Client: The chemistry of this site looks awkward. The target is Protein YjdM C-terminal domain-containing protein, from Bacteria: small, rich in lysine, with greasy stretches between the charges. A binder must cover oily surface without leaving charges unanswered. Here is the target sequence: MEEMKVVDSNWNELVAGDSITVIQNLKPKWAKDIKKGTAVKNIRLVAGDPELIEGRVEGVVMYLKTCFVKKLTKK
The binder is an antibody Fv, numbered sequentially along each chain, with H: for heavy and L: for light. The starting design: VH: EVKLVESGGGLVQPGGSLKLSCATSGFDIGKSMMYWVRQNSEKRLEWVAFIRGSEDEKFYADIVKGRFTISRDNAKNTLYLQMSRLKSEDTAMYYCTRREVPVVEPESQPNQADDWGQGTLVTVSA VL: DIQMTQTTSSLSASLGDRVTISCRASQDVKKAVNWYQQKPDGTVKLLIFYASKLESGVPSRFSGSGSGTDYSLTISNLEQEDIATYFCQQYYDDPPTFGGGTKLEIL

Structure prediction before any mutation:
């Protein structure tokens, strides 16, 4: 395989536009703390870095490690 | 040490073109939100363009859309602003700025980095 | 776009004074507000981020506060080096936008 897939904490593939939930508390200094279970919609991928995604949390753009997220699938 | 150094400004006639450069060091330009911000003679600051994220998403202020193009060369650590069809109201000091988009951690985070160059003057005048 | 308004464009104070500079956002920006200092030579420096958090290396006489739409920068024990123009900026939504600036002069 020539391309690395971006996968969440459970090895589910992530693509741009997916929604995820954060699987543990996170503490950015420049924004409000992110509680476990917080949903982040419409994620973007980070070119050249399959361990990161870009998400907007309460208006603020953040980079999240894929090991801290779980893909949100239809119930 | 973080450095941002702008160049390429100068005097140009209305309708002319300039290409600004911002040489950077001390950080990964590809993982940062990079901006061009300008300050006019009345000292008002306004956002001009920015580039971020995967695939180099580009955003422009309405007043410069279609005339200005932001780009970056991550291998050279350089941000660019190509300006075309310049108008007198484009006269300003142009700053290259960086906002670090740090990876969010469970415990503690480094301080946010927000860095500005010294600016390069663009004067559009007959 | 979110508008940031600094109604005071200039103010004068004496060395040792305490001054407060106000900034109002056109909508709730959830404390996503920076304060910048621009020295007379044109150099720009971040002082405060997330409304109230002090950037590294900034003297503790600078402080920020506010929530919702109303934010302020307070400078206590004014020193000569504090002669500058101070700008608020929101980064809650794109594009980030600046207040018009408040020029501080020391008598």
């Amino acid at each position: 395989m020539e391309e690395m897939k971006v996968v969440d904490s459970n090895w589910n593939e992530l693509v741009a536009g997916d929604s995820i939930t954060v699987i543990q508390n996170l503490k950015p200094k420049w924004a409000k703390d992110i509680k476990k279970g917080t949903a982040v919609k419409n994620i973007r991928l980070v070119a050249g870095d399959p361990e990161l995604i870009e998400g907007r949390v309460e208006g603020v753009v953040m980079y999240l490690k894929t090991c801290f997220v779980k893909k949100l699938t239809k119930k | 040490e973080v450095k941002l150094v702008e160049s390429g400004g100068g005097l140009v006639q209305p309708g002319g073109s300039l290409k600004l450069s911002c040489a950077t060091s001390g950080f990964d330009i590809g993982k940062s939100m990079m901006y061009w911000v300008r300050q006019n003679s009345e000292k008002r600051l306004e956002w001009v363009a920015f580039i971020r994220g995967s695939e180099d998403e580009k955003f422009y202020a309405d007043i410069v859309k279609g005339r200005f193009t932001i780009s970056r060369d991550n291998a050279k650590n350089t941000l660019y602003l190509q300006m075309s069809r310049l108008k007198s109201e484009d006269t300003a000091m142009y700053y290259c700025t960086r906002r670090e988009v740090p990876v969010v951690e469970p415990e503690s985070q480094p301080n946010q980095a927000d860095d500005w160059g010294q600016g390069t003057l663009v004067t559009v005048s007959a | 776009d979110i508008q940031m308004t600094q109604t005071t464009s200039s103010l004068s104070a004496s060395l040792g004074d305490r001054v407060t500079i106000s900034c109002r956002a056109s909508q709730d920006v959830k404390k996503a507000v920076n304060w910048y200092q621009q020295k007379p030579d044109g150099t720009v420096k971040l002082l405060i981020f997330y409304a109230s958090k002090l950037e590294s290396g900034v003297p503790s006489r600078f402080s920020g506060s506010g929530s919702g739409t109303d934010y302020s920068l307070t400078i206590s024990n004014l020193e000569q080096e504090d002669i500058a123009t101070y700008f608020c900026q929101q980064y809650y939504d794109d594009p980030p936008t600046f207040g018009g600036g408040t020029k501080l002069e020391i008598l």

Consultant: Everything I can say, structures and outcomes alike, is computed by a model, not measured in a laboratory. The model does not place this starting template on the target with confidence, so its contacts cannot yet be read.

Client: Take the heavy chain's third loop, CDR-H3. Could you advise me whether V to R at position H:104 weakens or strengthens the grip on the target? V104 has no dependable contact to report.

Consultant: It weakens it, by prediction, so the template stays. The mutant is not placed confidently either. A plausible reason is that another positive charge suits a lysine-rich target poorly, but no contacts confirm that.

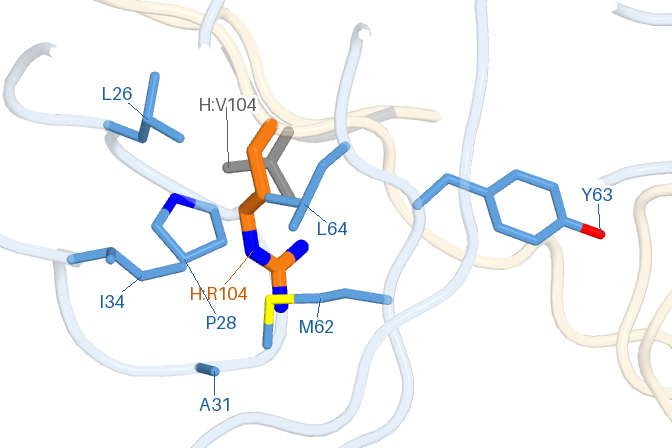
H:V104R, with target residues L26, P28, M62, Y63 and L64; the old side chain is gray, the new one orange and the target blue. In every panel, a dashed line is a polar contact in that particular model; the text follows the consensus of the predictions, so the two can differ.

Client: Does the N to D mutant at position H:111, in the same loop, show enhanced affinity over the template? N111 has no readable contact either.

Consultant: No, the predicted affinity is comparable, and the template stays. D111 makes no lasting contact with the target, which may be why the added negative charge counts for little.

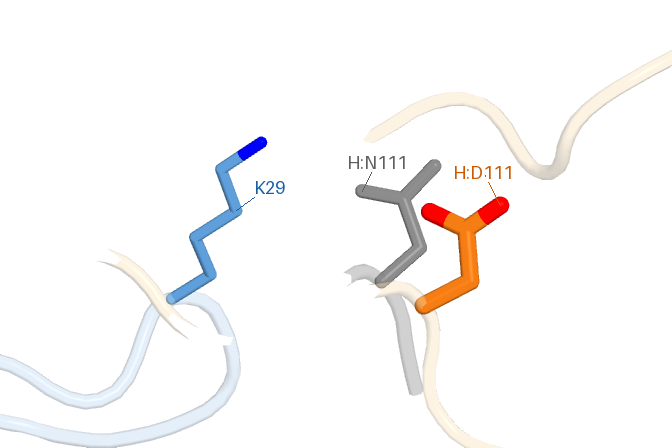
H:N111D, shown beside target residue K29.

Client: Thinking about three changes together: V to I at position H:101 in CDR-H3, A to Y at position L:32 in CDR-L1, and F to Y at position L:49 in the light framework. Worth it? None of the old residues has a trustworthy contact.

Consultant: Probably, yes. A large gain in binding is predicted, and all three are carried forward. The interface is now readable: I101 lies against V61, M62 and Y63; Y32 covers A31, E58 and V60 and hydrogen-bonds to E58; Y49 rests on K29 and W30. Larger side chains plausibly cover more surface, but the changes came together, so none earns the credit alone.

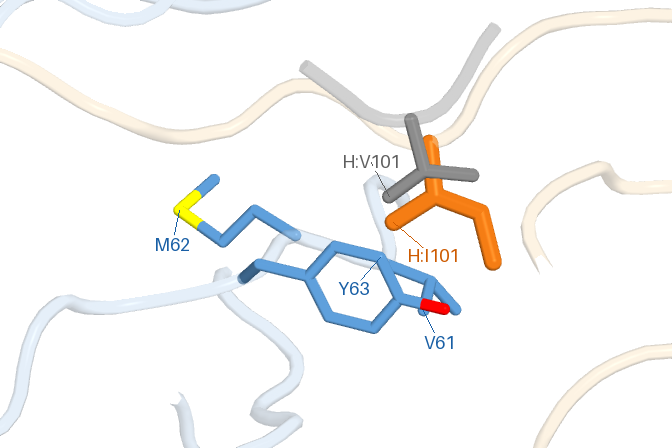
H:V101I, with target residues V61, M62 and Y63.

Client: Now E to Y at position H:57 in CDR-H2, Y to I at position L:50 in CDR-L2, and D to E at position L:94 in CDR-L3. In the template, E57 has a salt bridge with the target's R44, Y50 touches W30, A31 and K32, and D94 has a salt bridge with R56. Is this mutant predicted to bind more strongly?

Consultant: No, it appears to bind far more weakly, and the template stays. Y57 only grazes R44, I50 keeps A31 and K32 but leaves W30, and E94 keeps its salt bridge. H:R52 gains one with E54, while H:M33 loses V61. Giving up the charge pairing at R44 may contribute, though the three changes cannot be separated.

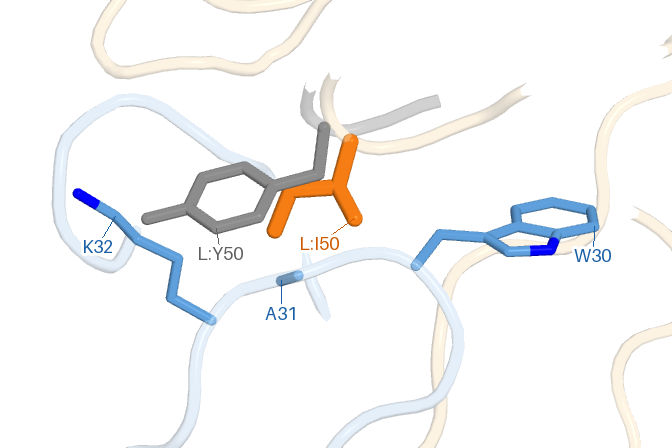
L:Y50I, with target residues W30, A31 and K32.

Client: Could you advise me whether S to I at position H:108, in CDR-H3, weakens or strengthens the grip? S108 just brushes the target's K27.

Consultant: It strengthens it, by prediction, and I108 joins the template. I108 now lies firmly against K27, even as L:Y50 lets go of W30. The likely reason is size: isoleucine can cover more of the lysine's carbon chain than serine can.

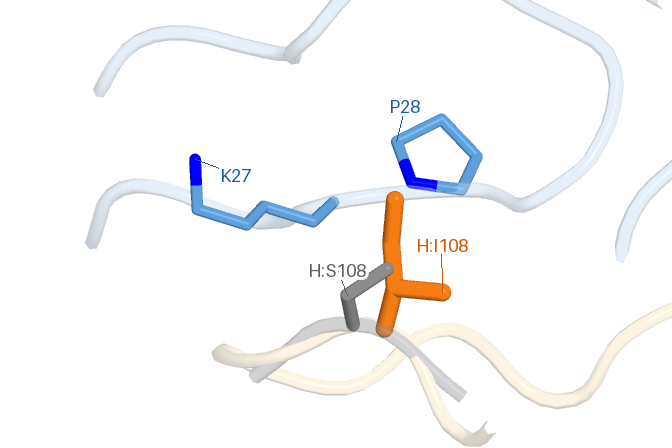
H:S108I, with target residues K27 and P28.

Client: Does the mutant with K to R at position H:31, in CDR-H1, and V to A at position H:104, in CDR-H3, show enhanced affinity over the template? K31 has a salt bridge with D49 and touches Y63. V104 touches L26, P28, M62 and L64, and its backbone hydrogen-bonds to that of Y63.

Consultant: Yes, enhanced affinity is predicted, and both changes are carried forward. R31 keeps both of K31's contacts. A104 keeps L26, P28 and the backbone bond but gives up M62 and L64. Nearby, H:P102 reaches K29 and the backbone of H:P110 hydrogen-bonds to K29, while H:V103 leaves L52. The smaller alanine may let the loop settle differently, but the pair cannot be split.

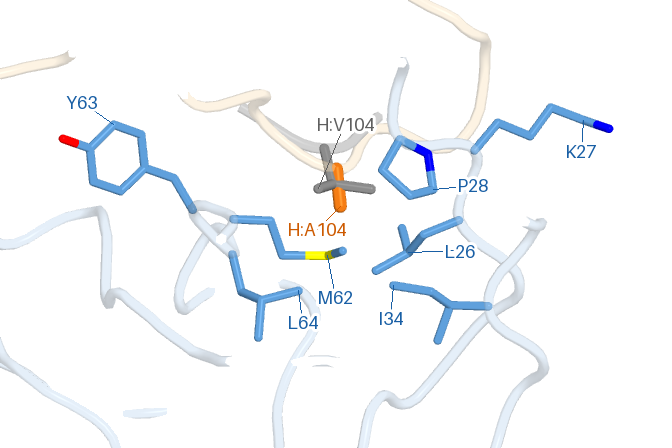
H:V104A, with target residues L26, P28, M62, Y63 and L64.

Client: Thinking about R to N at position H:31 with I to G at position H:101. Worth it? R31 holds D49 by a salt bridge and touches Y63; I101 lies against V61, M62 and Y63.

Consultant: Probably not; binding is predicted to fall sharply, and the template stays. The model no longer places the mutant with confidence, so neither new residue has a readable contact. Losing a positive charge and a greasy side chain at once fits the fall, without showing which matters more.

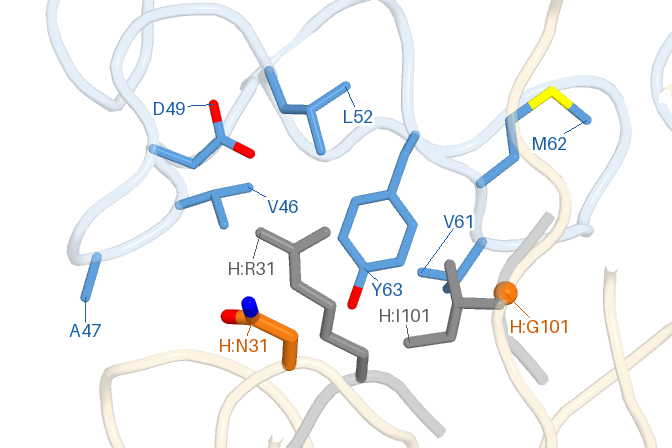
H:R31N and H:I101G, with target residues D49, V61, M62 and Y63.

Client: What about R to S at position H:99 in CDR-H3, Y to A at position L:32, and Y to R at position L:92 in CDR-L3? R99 touches W30, Y32 covers A31, E58 and V60 with a hydrogen bond to E58, and Y92 skims E58 and G59. Is this mutant predicted to bind more strongly?

Consultant: No, it appears to bind far more weakly, and the template stays. S99 still touches W30, but A32 and R92 make no lasting contact. H:I108 tightens on K27, yet H:R52 loses V61, H:P102 loses K29, and the backbone of H:E100 loses its hydrogen bond to W30. Alanine is too small to replace the tyrosine's coverage, which may be part of the cause.

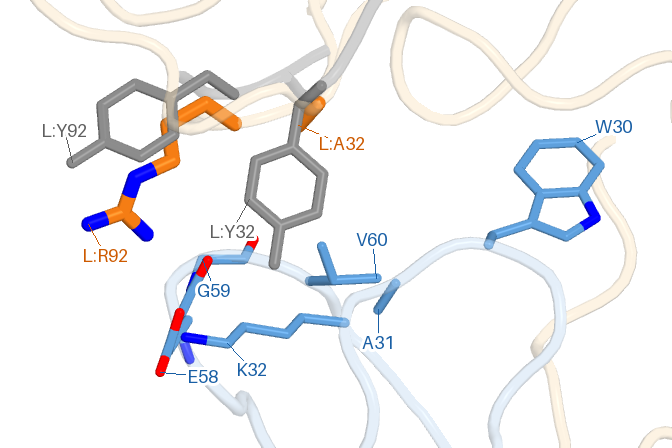
L:Y32A and L:Y92R, with target residues A31, E58, G59 and V60.

Client: Could you advise me whether R to Q at position H:52, in CDR-H2, weakens or strengthens the grip? R52 sits near the target's R56, a like charge, and touches V61.

Consultant: Neither; the predicted grip is essentially unchanged, and the template stays. Q52 makes only marginal contact with R56 and V61. Relief from the like charge may offset the lost contact.

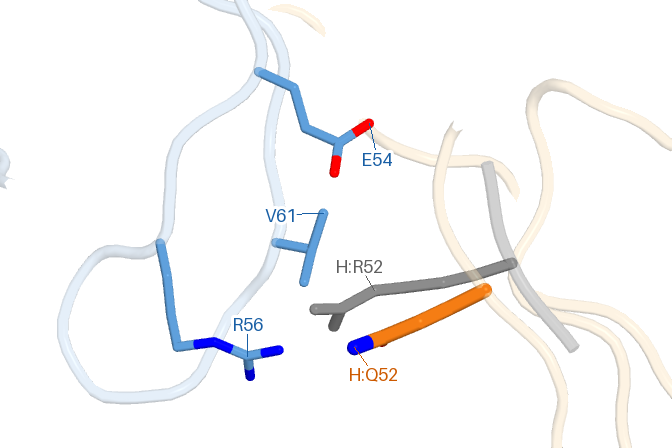
H:R52Q, with target residues E54, R56 and V61.

Client: Does the mutant with Y to W at position L:91 and D to E at position L:94, both in CDR-L3, show enhanced affinity over the template? Y91 lies against W30 and hydrogen-bonds to its backbone; D94 has a salt bridge with R56.

Consultant: No, the predicted affinity is greatly diminished, and the template stays. W91 touches W30 and V60 without the hydrogen bond, and E94 only skims R56. H:E55 gains R44 and H:I108 gains K27, but L:Y32 loses E58 and the backbone of H:E100 loses W30. Tryptophan is aromatic but lacks tyrosine's hydroxyl, a plausible part of the loss; the two changes remain entangled.

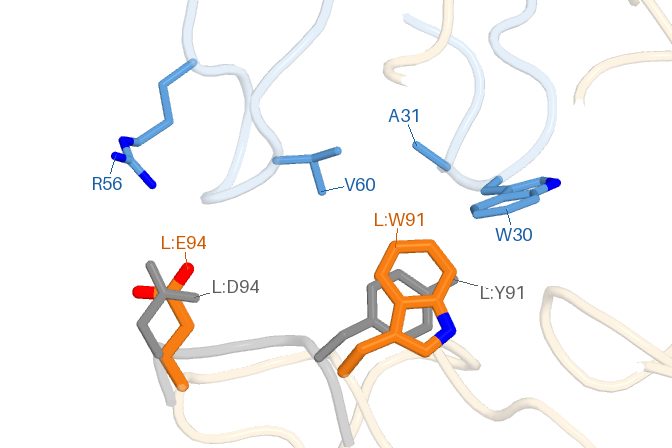
L:Y91W and L:D94E, with target residues W30, R56 and V60.

Client: Thinking about E to Q at position H:57, with E to H at position H:105 and Q to T at position H:112, both in CDR-H3. Worth it? E57 has its salt bridge with R44. E105 has one with K65, touches that residue, and shares a backbone hydrogen bond with K27. Q112's backbone hydrogen-bonds to K29.

Consultant: Probably not; binding is predicted to fall, and the template stays. Q57 keeps only a hydrogen bond to R44. H105 keeps the backbone bond but loses K65. T112 keeps its backbone bond and adds contact with K29 and W30, while H:R52 gains a salt bridge with E54. Two negative charges facing positive residues are gone, which may explain the fall, though not each change's share.

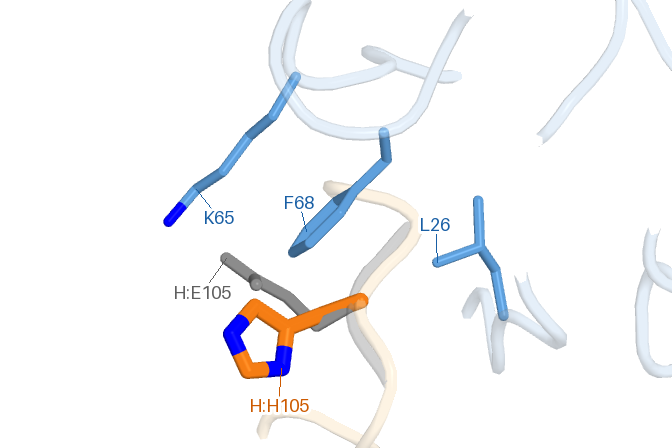
H:E105H, with target residues L26, K65 and F68.

Client: Is the Y to W mutant at position L:49, in the light framework, predicted to bind more strongly? Y49 rests on K29 and W30.

Consultant: No, it appears comparable, and the template stays. W49 touches the same two residues, so one large aromatic seems to serve as well as the other here.

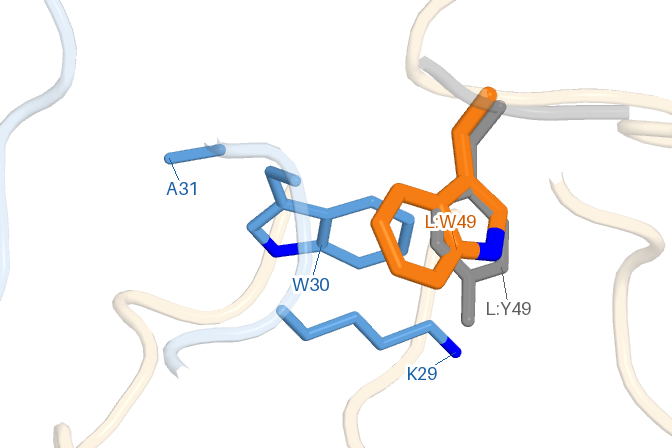
L:Y49W, with target residues K29, W30 and A31.

Client: Could you advise me whether R to S at position H:99, I to L at position H:108 and Y to F at position L:32 together weaken or strengthen the grip? R99 touches W30, I108 grazes K27 and K29, and Y32 covers A31, E58 and V60, with its hydrogen bond to E58.

Consultant: They weaken it greatly, by prediction, and the template stays. S99 still touches W30 and L108 sits more fully on K27 and K29, but F32 now touches only K29. H:S54 gains a hydrogen bond to E54; H:I101 loses V61, and the backbones of H:E100 and H:P110 lose W30 and K29. Phenylalanine has no hydroxyl to bond with E58, a likely but unisolated factor.

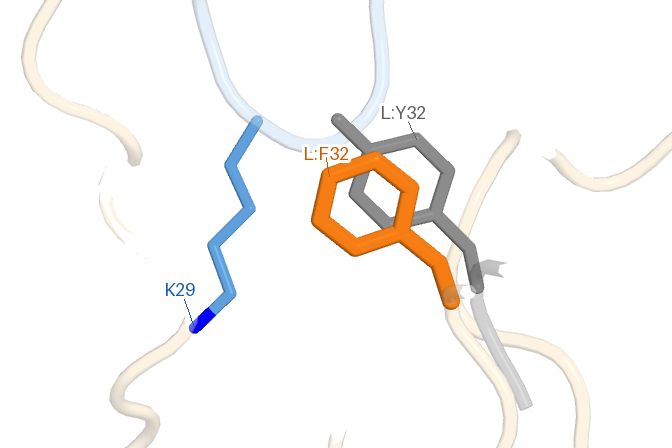
L:Y32F beside target residue K29, with the old binder laid onto the new pose.

Client: Does the mutant with R to N at position H:99, V to T at position H:103 in CDR-H3, and Y to W at position L:91 show enhanced affinity over the template? R99 touches W30, V103 touches Y63 and K65, and Y91 holds W30 by contact and a backbone hydrogen bond.

Consultant: No, the predicted affinity is greatly diminished, and the template stays. N99 has no lasting contact, T103 keeps both of its own, and W91 keeps W30 without the hydrogen bond. H:R52 bonds to the backbone of G59, H:E55 reaches R44 and H:E57 pairs with R56, yet H:E100, H:P102 and L:Y32 lose bonds or contacts at W30, K29 and E58. Weaker hold on W30 is a reasonable suspect, with no single change to blame.

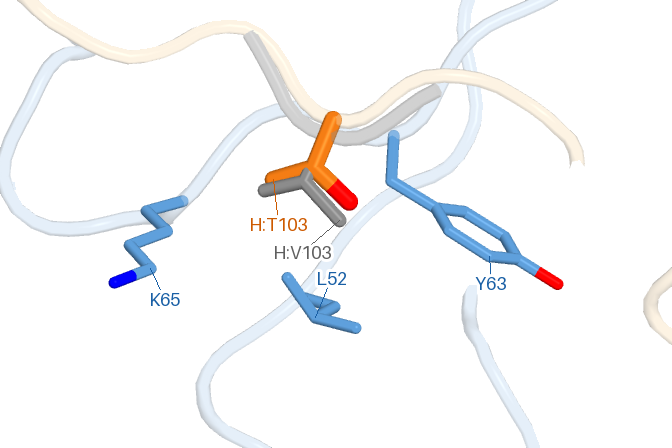
H:V103T, with target residues L52, Y63 and K65.

Client: Thinking about E to K at position L:55, in CDR-L2. Worth it? E55 has a salt bridge with K29.

Consultant: Probably not; binding is predicted to fall sharply, and the template stays. K55 makes no lasting contact. H:P102 leaves K29 and W30, and the backbone of H:E100 loses its bond to W30. Reversing the charge replaces attraction to K29 with likely repulsion, and this change was made alone.

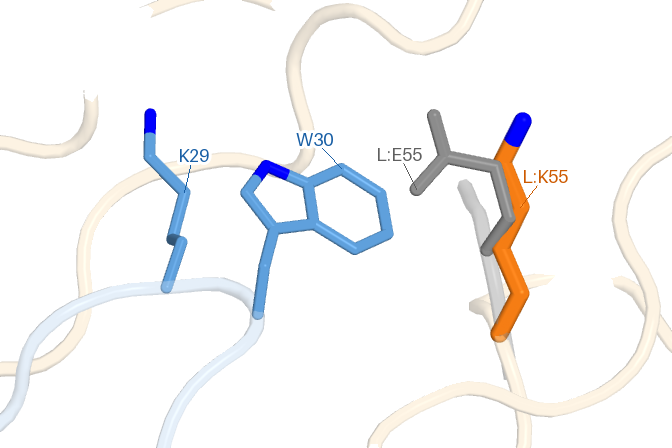
L:E55K, with target residues K29 and W30.

Client: Which design stands as the best overall?

Consultant: The template carrying H:K31R, H:V101I, H:V104A, H:S108I, L:A32Y and L:F49Y. It is predicted to bind far better than the starting design, with a confidently placed interface. Its sequence: VH: EVKLVESGGGLVQPGGSLKLSCATSGFDIGRSMMYWVRQNSEKRLEWVAFIRGSEDEKFYADIVKGRFTISRDNAKNTLYLQMSRLKSEDTAMYYCTRREIPVAEPEIQPNQADDWGQGTLVTVSA VL: DIQMTQTTSSLSASLGDRVTISCRASQDVKKYVNWYQQKPDGTVKLLIYYASKLESGVPSRFSGSGSGTDYSLTISNLEQEDIATYFCQQYYDDPPTFGGGTKLEIL

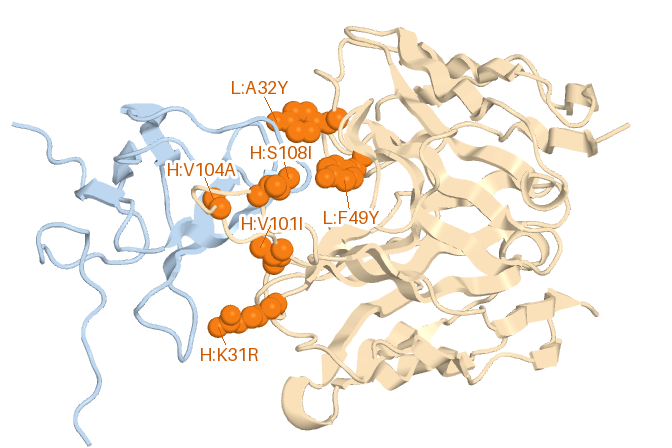
The whole final complex, target pale blue and binder pale orange, with the side chains that differ from the start as orange spheres.

Client: So what does this target want from a binder?

Consultant: The predictions favor negative charges facing its positive residues. L:E55 opposite K29 has the clearest support. H:E57 at R44, H:E105 at K65 and L:D94 at R56 fit the same pattern, but their changes came in groups.

Around W30, they favor aromatic light-chain residues: tyrosine or tryptophan at L:49, and tyrosine at L:91, where tryptophan appears only in weaker mutants. Tyrosine also looks best at L:32, beside E58, with the same caution about grouped changes.

On the heavy chain, a greasy residue at H:101 suits V61, M62 and Y63, and isoleucine at H:108 suits K27. A positive residue at H:31 suits D49. Position H:104 accepts small alanine, but arginine there is disfavored. H:52 tolerates glutamine.

Avoid placing positive charge against K29, and be wary of trimming the side chains that cover W30, E58 and the V61 to Y63 strand.